Nanobody substitutions against an NADPH-dependent FMN reductase-like protein

The target is an NADPH-dependent FMN reductase-like domain-containing protein from Alphaproteobacteria.

Target sequence: MTKIAVIVGSTREGSYNQALARLAAARLEAHGARVTALDLAALDLPIYSEALEKEAFPPGALALKQHLLEQDGVLFVSPEYNGSVPALLKNAIDWASRPTGDESLVALTAFRGKAAAIMSASVSPFGGLRGLAHLRQILNTIQMVVIPEQVLVPLAHTGFDDEGELKEPLPASLVDMTAARLVRVAAALAA

Starting nanobody, numbered sequentially rather than by an antibody scheme: QVQLQESGGGLVQAGGSLRLSCTTSGFTYLFGTDSWFRQAPGEEREFVGAINVDGDKTDYADSVEGRFTISRDNAKNTFYLQMNSLKTEDTAVYYCARTPSVTIPRDYPEDDYVWGQGTQVTVSS

Predicted structure:
């Protein structure tokens, strides 16, 4: 069974990106994946520093990396902050990319060769487009295989109904298509 | 990793009530479903009921519906099984379980769940 982690770049309860992640997780499960949605806030990650890495690798950072090691792919669902990725998400990636044990710096064992997909919801008419462009480049640099399908939900404050579903058919269809493709690519790369 | 611990089991007379608690700790997922299962001696483990992470959807086995209520207190990382109008056939080891699934699954419980150790409930006549 293909294992997919969902990482949400926002900690705010009830956020539009949490709503989008919930829909995407349901679609990933419908396509046969085992899905875990990570609570990055609960990891209590300090801001990355080489000093902390040398002194005492944070337990939350180790837990995050160990979880990602078990996954075949990752879905990133992120708001856009200042035209870019949130600090919380970037910091999580920075910690999880660090070598542990006897690994080389370039091993990138939590990321290298695994499938990734990216999604964003934003109240802005840009829908998180700029943040996803930056995120795609980050994920390419740490050697993930980022699928071309992505989802943008612009004007997110009007995009969800009272049941938490997307009102517009096109974004809803793109969530399903992106989820299906992520599961398929993740399974192919794990083989 | 996620750890679950049941408490509140014991001996109770038929017609009585008992409240079980399940406290969770460790790595936290944003989405999930919390469930109660039970296993009587010589029987297979059976679904009792479940509640989603938002607390607004519940599902119960027919044998307990109307008598048992699941609730949660996310501030305490705890969910509960309130058992009322207990019958001798409710005697079992009760397990809490968690899955990261966004749906309330009841059919294939073992591979995707994290399980507690179990707490004994004995209903005397």
């Amino acid at each position: 069974m293909t294992k997919i982690a969902v990482i949400v770049g926002s900690t705010r309860e009830g956020s539009y990106n949490q709503a989008l992640a919930r829909l995407a997780a349901a679609r990933l499960e419908a396509h046969g994946a085992r899905v875990t949605a990570l609570d990055l806030a609960a990891l209590d990650l300090p801001i990355y520093s080489e000093a902390l890495e040398k002194e005492a690798f944070p337990p939350g950072a180790l837990a995050l990396k160990q979880h990602l090691l078990e996954q075949d792919g990752v879905l990133f669902v992120s708001p856009e902050y200042n035209g870019s990725v949130p600090a919380l998400l970037k910091n999580a990636i920075d910690w999880a990319s660090r070598p542990t044990g006897d690994e080389s710096l370039v091993a990138l064992t939590a990321f290298r060769g695994k499938a990734a997909a990216i999604m964003s919801a934003s109240v802005s008419p840009f829908g998180g487009l700029r943040g996803l462009a930056h995120l795609r480049q980050i994920l390419n640099t740490i050697q993930m295989v980022v699928i071309p399908e992505q989802v943008l939900v612009p004007l997110a404050h009007t995009g969800f109904d009272d049941e938490g579903e997307l009102k517009e058919p096109l974004p809803a269809s793109l969530v399903d298509m992106t989820a299906a493709r992520l599961v398929r690519v993740a399974a192919a790369l794990a083989a | 990793q996620v750890q679950l611990q049941e408490s509140g089991g014991g001996l109770v007379q038929a017609g009585g009530s008992l409240r079980l608690s399940c406290t969770t700790s460790g790595f936290t997922y944003l989405f999930g479903t919390d469930s109660w299962f039970r296993q009587a001696p010589g029987e297979e483990r059976e679904f009792v009921g479940a509640i989603n992470v938002d607390g607004d959807k519940t599902d119960y086995a027919d044998s307990v519906e109307g008598r048992f209520t699941i609730s949660r207190d996310n501030a305490k990382n705890t969910f509960y099984l309130q058992m009322n109008s207990l019958k001798t056939e409710d005697t079992a080891v009760y397990y809490c379980a968690r899955t990261p699934s966004v749906t309330i699954p009841r059919d294939y419980p073992e591979d995707d769940y994290v399980w507690g150790q179990g707490t004994q409930v004995t209903v005397s006549s």

All structures and binding effects here are computed predictions, not experimental measurements.

The first variant is Thr28Ile, in the binder's CDR1, where the threonine only grazes target Leu38, Asp39 and Ala42. It is predicted to bind better and becomes the baseline. Ile28 forms a backbone-to-backbone hydrogen bond with target Asp39, although binder Phe27 loses its packing against target Leu38, Leu43 and His67. Since the new bond uses the main chain, isoleucine probably helps by changing how the loop sits.

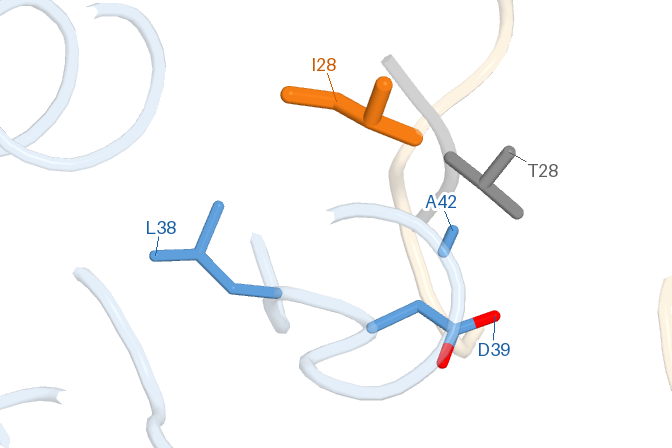
Thr28Ile beside target Leu38, Asp39 and Ala42, with the old side chain gray, the new one orange and target residues blue. In every panel, a dashed line is a polar contact in that particular model; only those that persist from model to model count as bonds in the text.

Gly55Arg changes a CDR2 glycine that has no lasting contact with the target. The result is a large predicted gain, and Arg55 joins Ile28 in the baseline. The arginine lies against target Arg22 and hydrogen-bonds to the backbone of target Glu163. Arg22 also picks up a hydrogen bond from binder Asn52 and packing from binder Val102. Together these contacts seem to outweigh the cost of bringing two positive charges close.

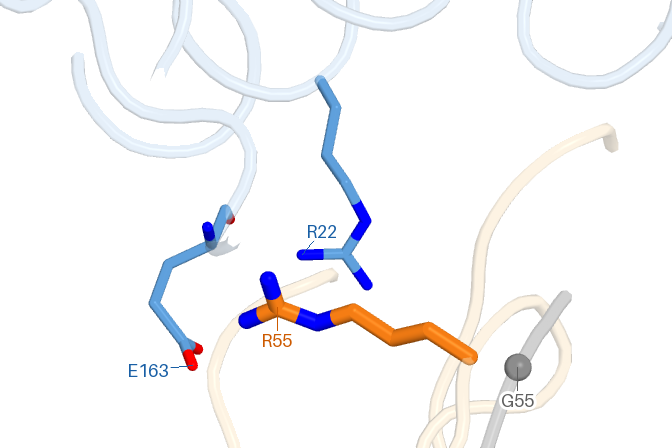
Gly55Arg with target Arg22 and Glu163.

In CDR1, Phe31Asp replaces a ring that rests on the target's helical residues Gln18, Ala21 and Arg22 and its strand residue Ala37. Predicted binding is much weaker, so Phe31 stays. The variant cannot be placed reliably on the target, leaving no new contacts to interpret. A small, charged carboxylate is probably a poor match for the largely nonpolar surface the ring covers.

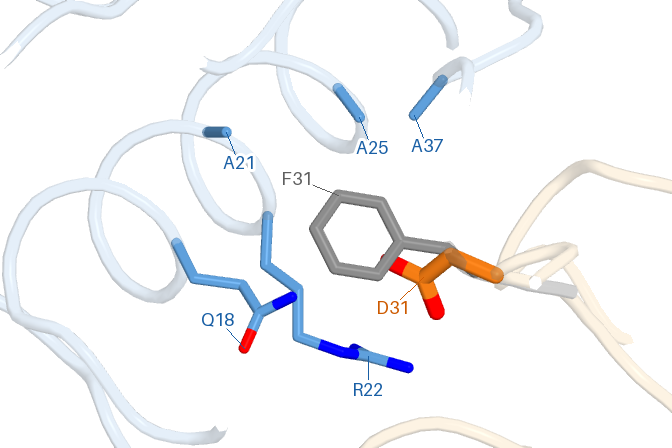
Phe31Asp laid onto the baseline's pose, with target Gln18, Ala21, Arg22, Ala25 and Ala37.

Tyr29Ser shortens a CDR1 side chain that lies across target Thr36, Ala37, Leu38 and His67. This variant is predicted to bind worse and is set aside. Ser29 hydrogen-bonds to the backbone of target Ala37, while binder Leu30 trades target Leu38 for Gln18. The new bond apparently cannot replace the ring's broad packing.

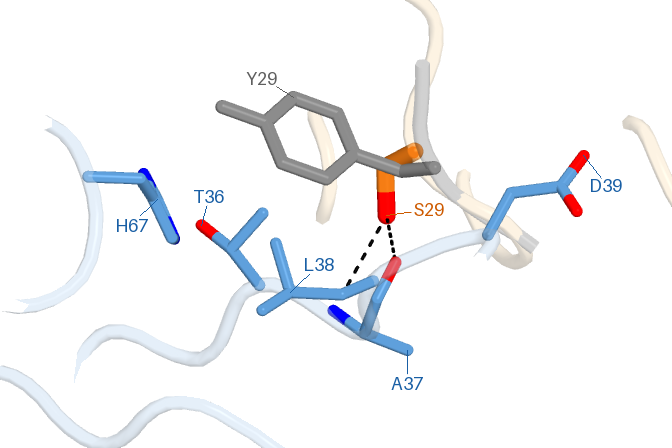
Tyr29Ser with target Thr36, Ala37, Leu38 and His67.

Next door, Leu30Phe alters a residue that contacts target Val8, Leu38 and Asp39 and pairs its backbone with that of target Ala37. The predicted loss is large, and leucine is retained. Phe30 keeps the backbone bond and reaches target Thr11, Arg12 and Gln18, but leaves Leu38. Binder Tyr29 loses target Ala37 and His67, and binder Asn52 loses its bond to target Arg22. The bulkier ring may make its own contacts at the expense of the surrounding fit.

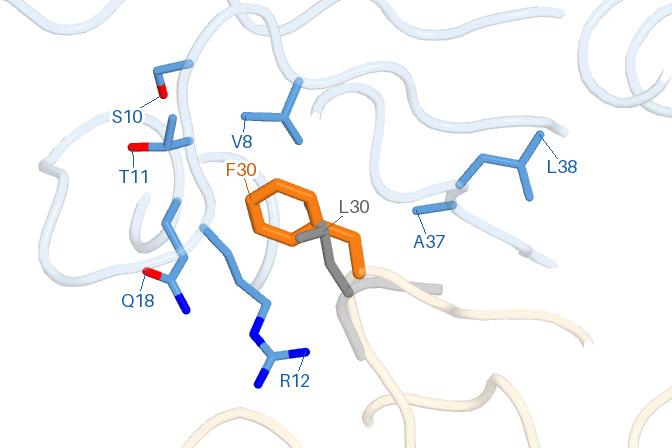
Leu30Phe among target Val8, Thr11, Arg12, Gln18, Ala37 and Leu38.

Ile28Thr restores the original threonine, now with Arg55 present. In the baseline, Ile28 touches target Leu38 and shares a main-chain hydrogen bond with target Asp39. Predicted binding is weaker, so isoleucine remains. Thr28 loses that bond and only brushes target Asp39 and Ala42, supporting the idea that isoleucine seats this stretch of backbone with or without Arg55.

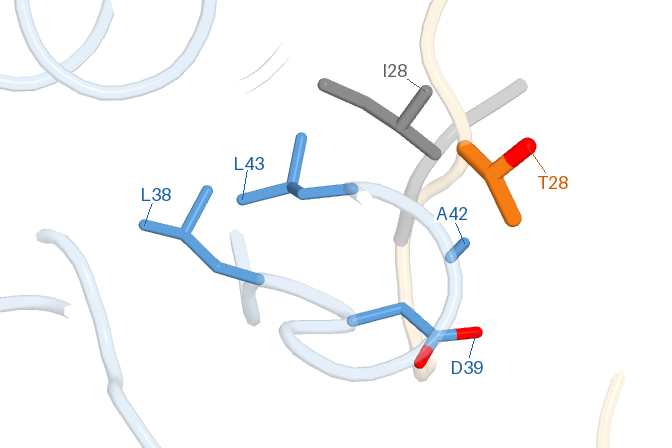
Ile28Thr with target Leu38, Asp39, Ala42 and Leu43.

In CDR2, Asp54Ser replaces the salt-bridge partner of target Arg22. The variant is predicted to bind much worse and is not kept. Ser54 still hydrogen-bonds to Arg22, but some CDR1 packing is lost, including binder Phe31 against target Gln18. A neutral hydrogen bond is probably no substitute for a negative charge, especially with binder Arg55 so near.

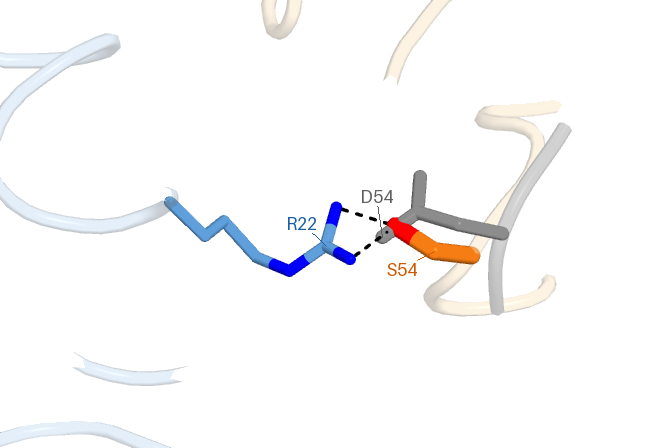
Asp54Ser with target Arg22.

Pro100Asp changes a CDR3 proline that sits against Thr36 on the target's strand. A large predicted loss leaves the baseline as it is. Asp100 still touches Thr36, while binder Asn52 loses its bond to target Arg22 and binder Phe31 gains target Ala25. These modest shifts do not explain the size of the effect. Proline's rigidity may shape the loop, or a carboxylate may be costly to bury here.

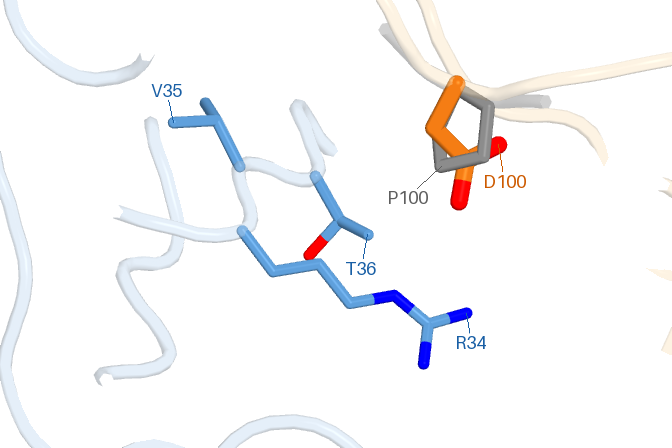
Pro100Asp beside target Arg34, Val35 and Thr36.

Asn52Ala replaces the CDR2 amide that hydrogen-bonds to target Arg22. Predicted binding is much weaker, and asparagine stays. Ala52 has no persistent target contact and the other contacts are unchanged, which points to the missing polar group as the likely cause.

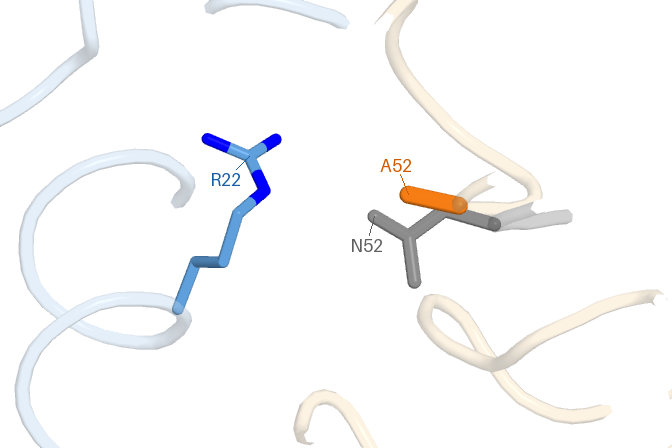
Asn52Ala with target Arg22.

Asn52Gln lengthens that same partner of target Arg22 by one methylene. Predicted binding is about the same, and the baseline keeps Asn52. Gln52 also hydrogen-bonds to Arg22, suggesting that the amide matters more than its exact reach.

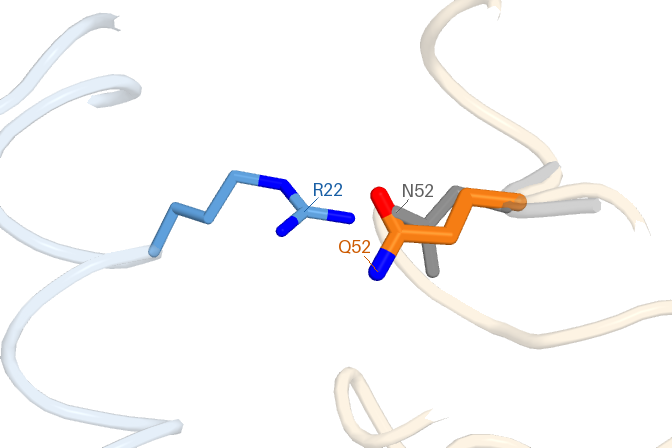
Asn52Gln with target Arg22.

Back in CDR1, Tyr29Leu puts a branched aliphatic side chain where the ring covers target Thr36, Ala37, Leu38 and His67. It is predicted to bind much worse and is dropped. Leu29 only skims target Thr36 through Asp39, binder Leu30 loses target Leu38, and binder Asn52 and Arg55 lose their hydrogen bonds to the target. Hydrophobicity alone seems insufficient here. Leucine has neither tyrosine's flat face nor serine's bond to the target backbone, which may be why it fares worse than either.

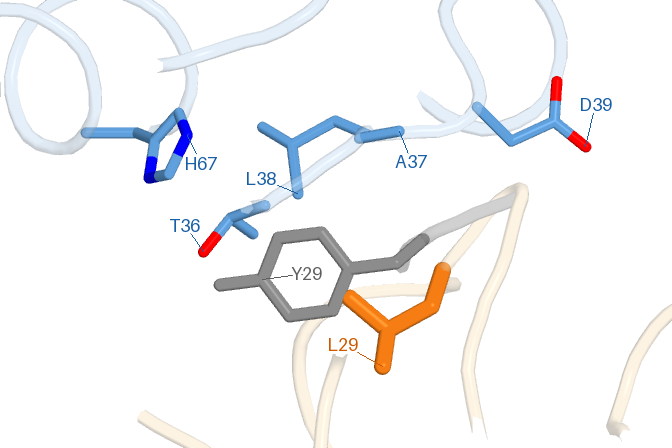
Tyr29Leu with target Thr36, Ala37, Leu38, Asp39 and His67.

Asn52Gly swaps the amide bonded to target Arg22 for no side chain at all. This gives a predicted loss, and the baseline stands. Like alanine, glycine makes no lasting target contact, consistent with a role for the amide. The contacts do not show why glycine costs less than alanine.

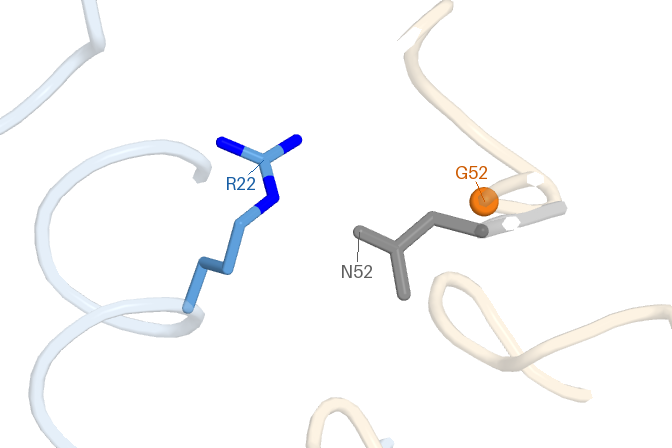
Asn52Gly with target Arg22.

Asp54Arg reverses the charge of the CDR2 residue salt-bridged to target Arg22. Predicted binding is far weaker, so aspartate is retained. Arg54 makes only glancing contact with target Glu13 and Arg22, and binder Val102 comes away from Arg22. Repulsion among the clustered arginines may contribute, but neutral serine also brings a large predicted loss, so the missing negative charge is the simplest shared explanation.

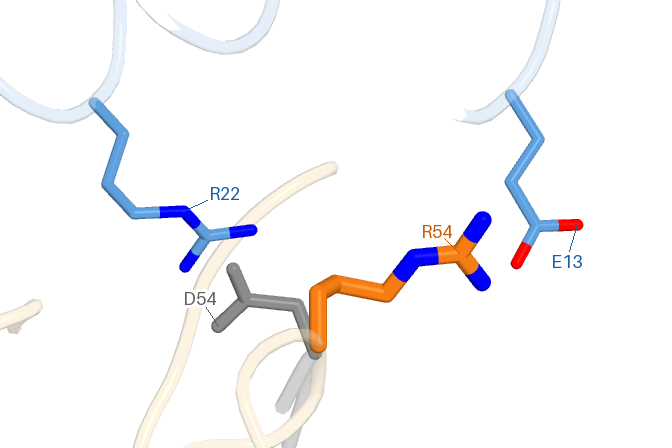
Asp54Arg with target Glu13 and Arg22.

Phe31Leu keeps a hydrophobic residue where the CDR1 ring meets target Gln18, Ala21, Arg22 and Ala37. The variant is predicted to bind worse and is not carried forward. Leu31 holds on to Ala21, Arg22 and Ala37 but misses Gln18, and binder Asn52 loses its bond to Arg22. The penalty is milder than with aspartate, suggesting that nonpolar character does part of the job and the larger ring fills the site more fully.

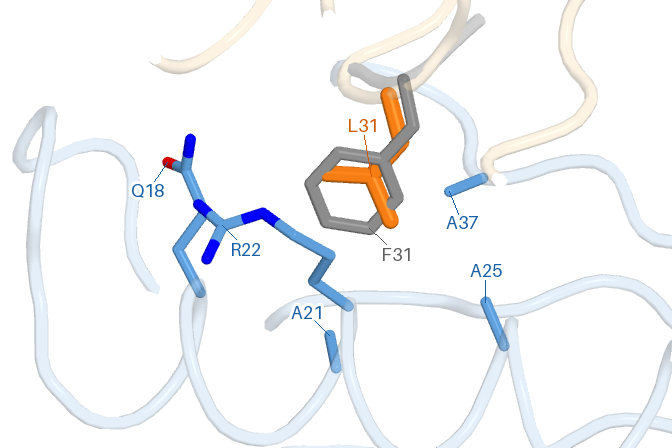
Phe31Leu with target Gln18, Ala21, Arg22, Ala25 and Ala37.

Arg55Pro replaces the CDR2 arginine that leans on target Arg22 and bonds to the backbone of target Glu163. The predicted loss is large, and Arg55 stays. Pro55 still touches Arg22, but the Glu163 bond is gone, as is binder Asp54's salt bridge. The backbones of binder Val53 and Asp54 now hydrogen-bond to Arg22. Proline, like the original glycine, lacks arginine's reach, and its constrained backbone probably reshapes the turn too.

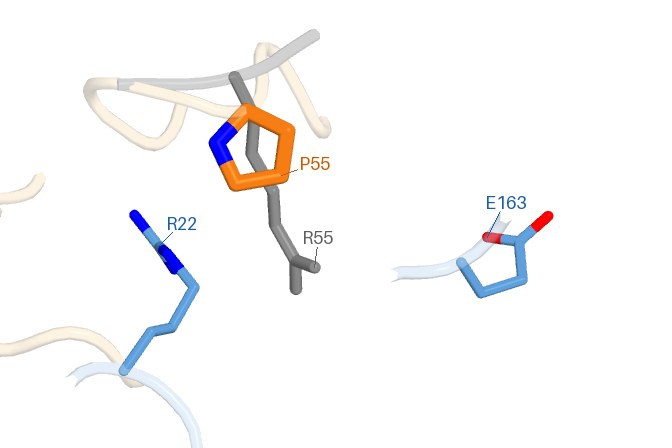
Arg55Pro with target Arg22 and Glu163.

In CDR3, Val102Asn changes a residue that nestles against Arg22, Ala25 and Ala26 on the target helix, with its backbone hydrogen-bonded to target Glu29. It is predicted to bind much worse, so valine remains. Asn102 hardly engages Arg22 or Glu29, and binder Asn52 and Arg55 lose their hydrogen bonds to the target. A polar amide probably suits the alanine surface poorly, and the disturbance appears to spread to CDR2.

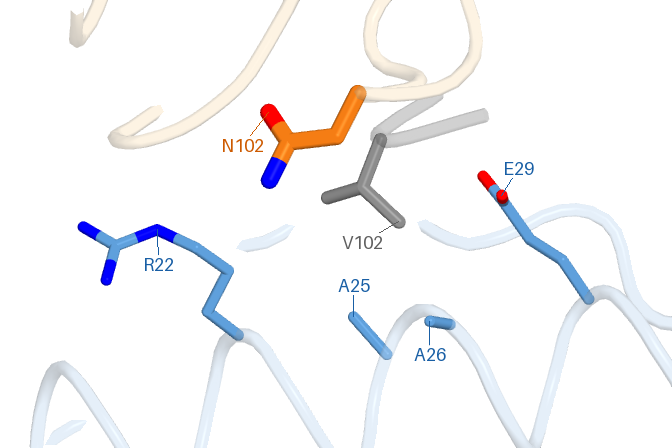
Val102Asn with target Arg22, Ala25, Ala26 and Glu29.

Ser101Arg replaces a CDR3 serine that hydrogen-bonds to target Glu29. Predicted binding is essentially unchanged, and Ser101 is kept. Arg101 rests against Glu29 without forming a salt bridge and bonds to the backbone of target Ala33, while binder Asn52 loses its bond to target Arg22. The new contacts may roughly offset the lost ones.

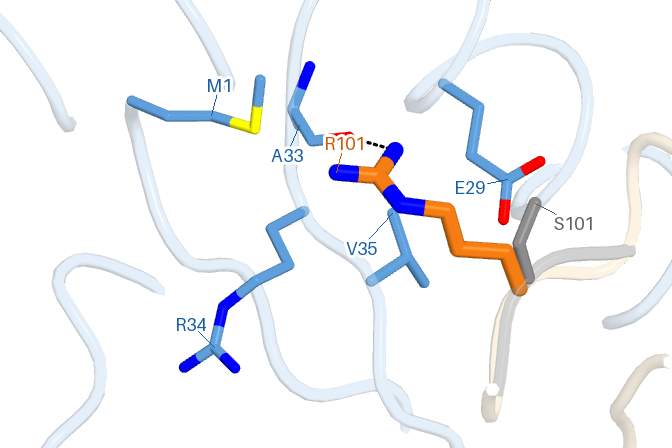
Ser101Arg with target Glu29, Ala33, Arg34 and Val35.

The best design overall carries Thr28Ile and Gly55Arg. It is predicted to bind much better than the starting nanobody, and its interface is modelled with confidence.

Final sequence: QVQLQESGGGLVQAGGSLRLSCTTSGFIYLFGTDSWFRQAPGEEREFVGAINVDRDKTDYADSVEGRFTISRDNAKNTFYLQMNSLKTEDTAVYYCARTPSVTIPRDYPEDDYVWGQGTQVTVSS

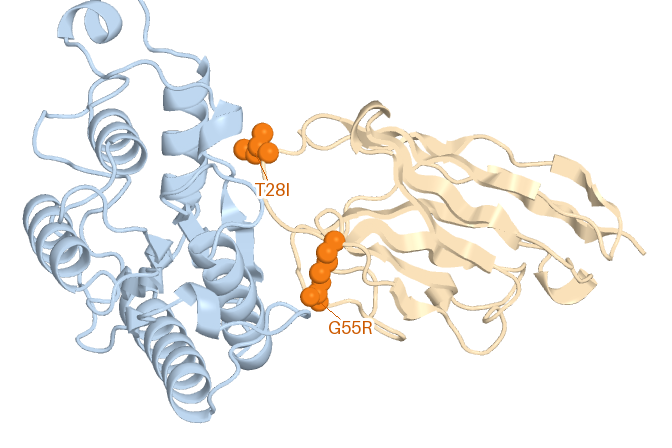
The final complex, with the target pale blue, the binder pale orange and the Thr28Ile and Gly55Arg side chains as orange spheres.

For this target, the predictions favor a CDR1 that runs along the target strand, with binder Ile28 and Leu30 making main-chain hydrogen bonds to target Asp39 and Ala37. They prefer isoleucine to threonine at binder position 28, and leucine to the bulkier phenylalanine at 30. Aromatic rings do best on either side of Leu30, with Tyr29 spanning the strand and target His67, and Phe31 bridging helix and strand. The smaller replacements tried at both positions weaken predicted binding even when hydrophobic.

Around target Arg22, the predictions favor an amide at binder position 52, either asparagine or glutamine, a negatively charged aspartate at 54, and an arginine at 55 that reaches the backbone of target Glu163. In CDR3 they favor proline at 100 and a compact, nonpolar valine at 102. Target Glu29 takes hydrogen bonds from binder Ser101, Thr103 and the Val102 backbone, and position 101 also tolerates arginine. The substitutions they disfavor include aspartate at binder position 31 or 100, removing the amide at 52, neutralizing or reversing the charge at 54, proline at 55, and polar asparagine at 102.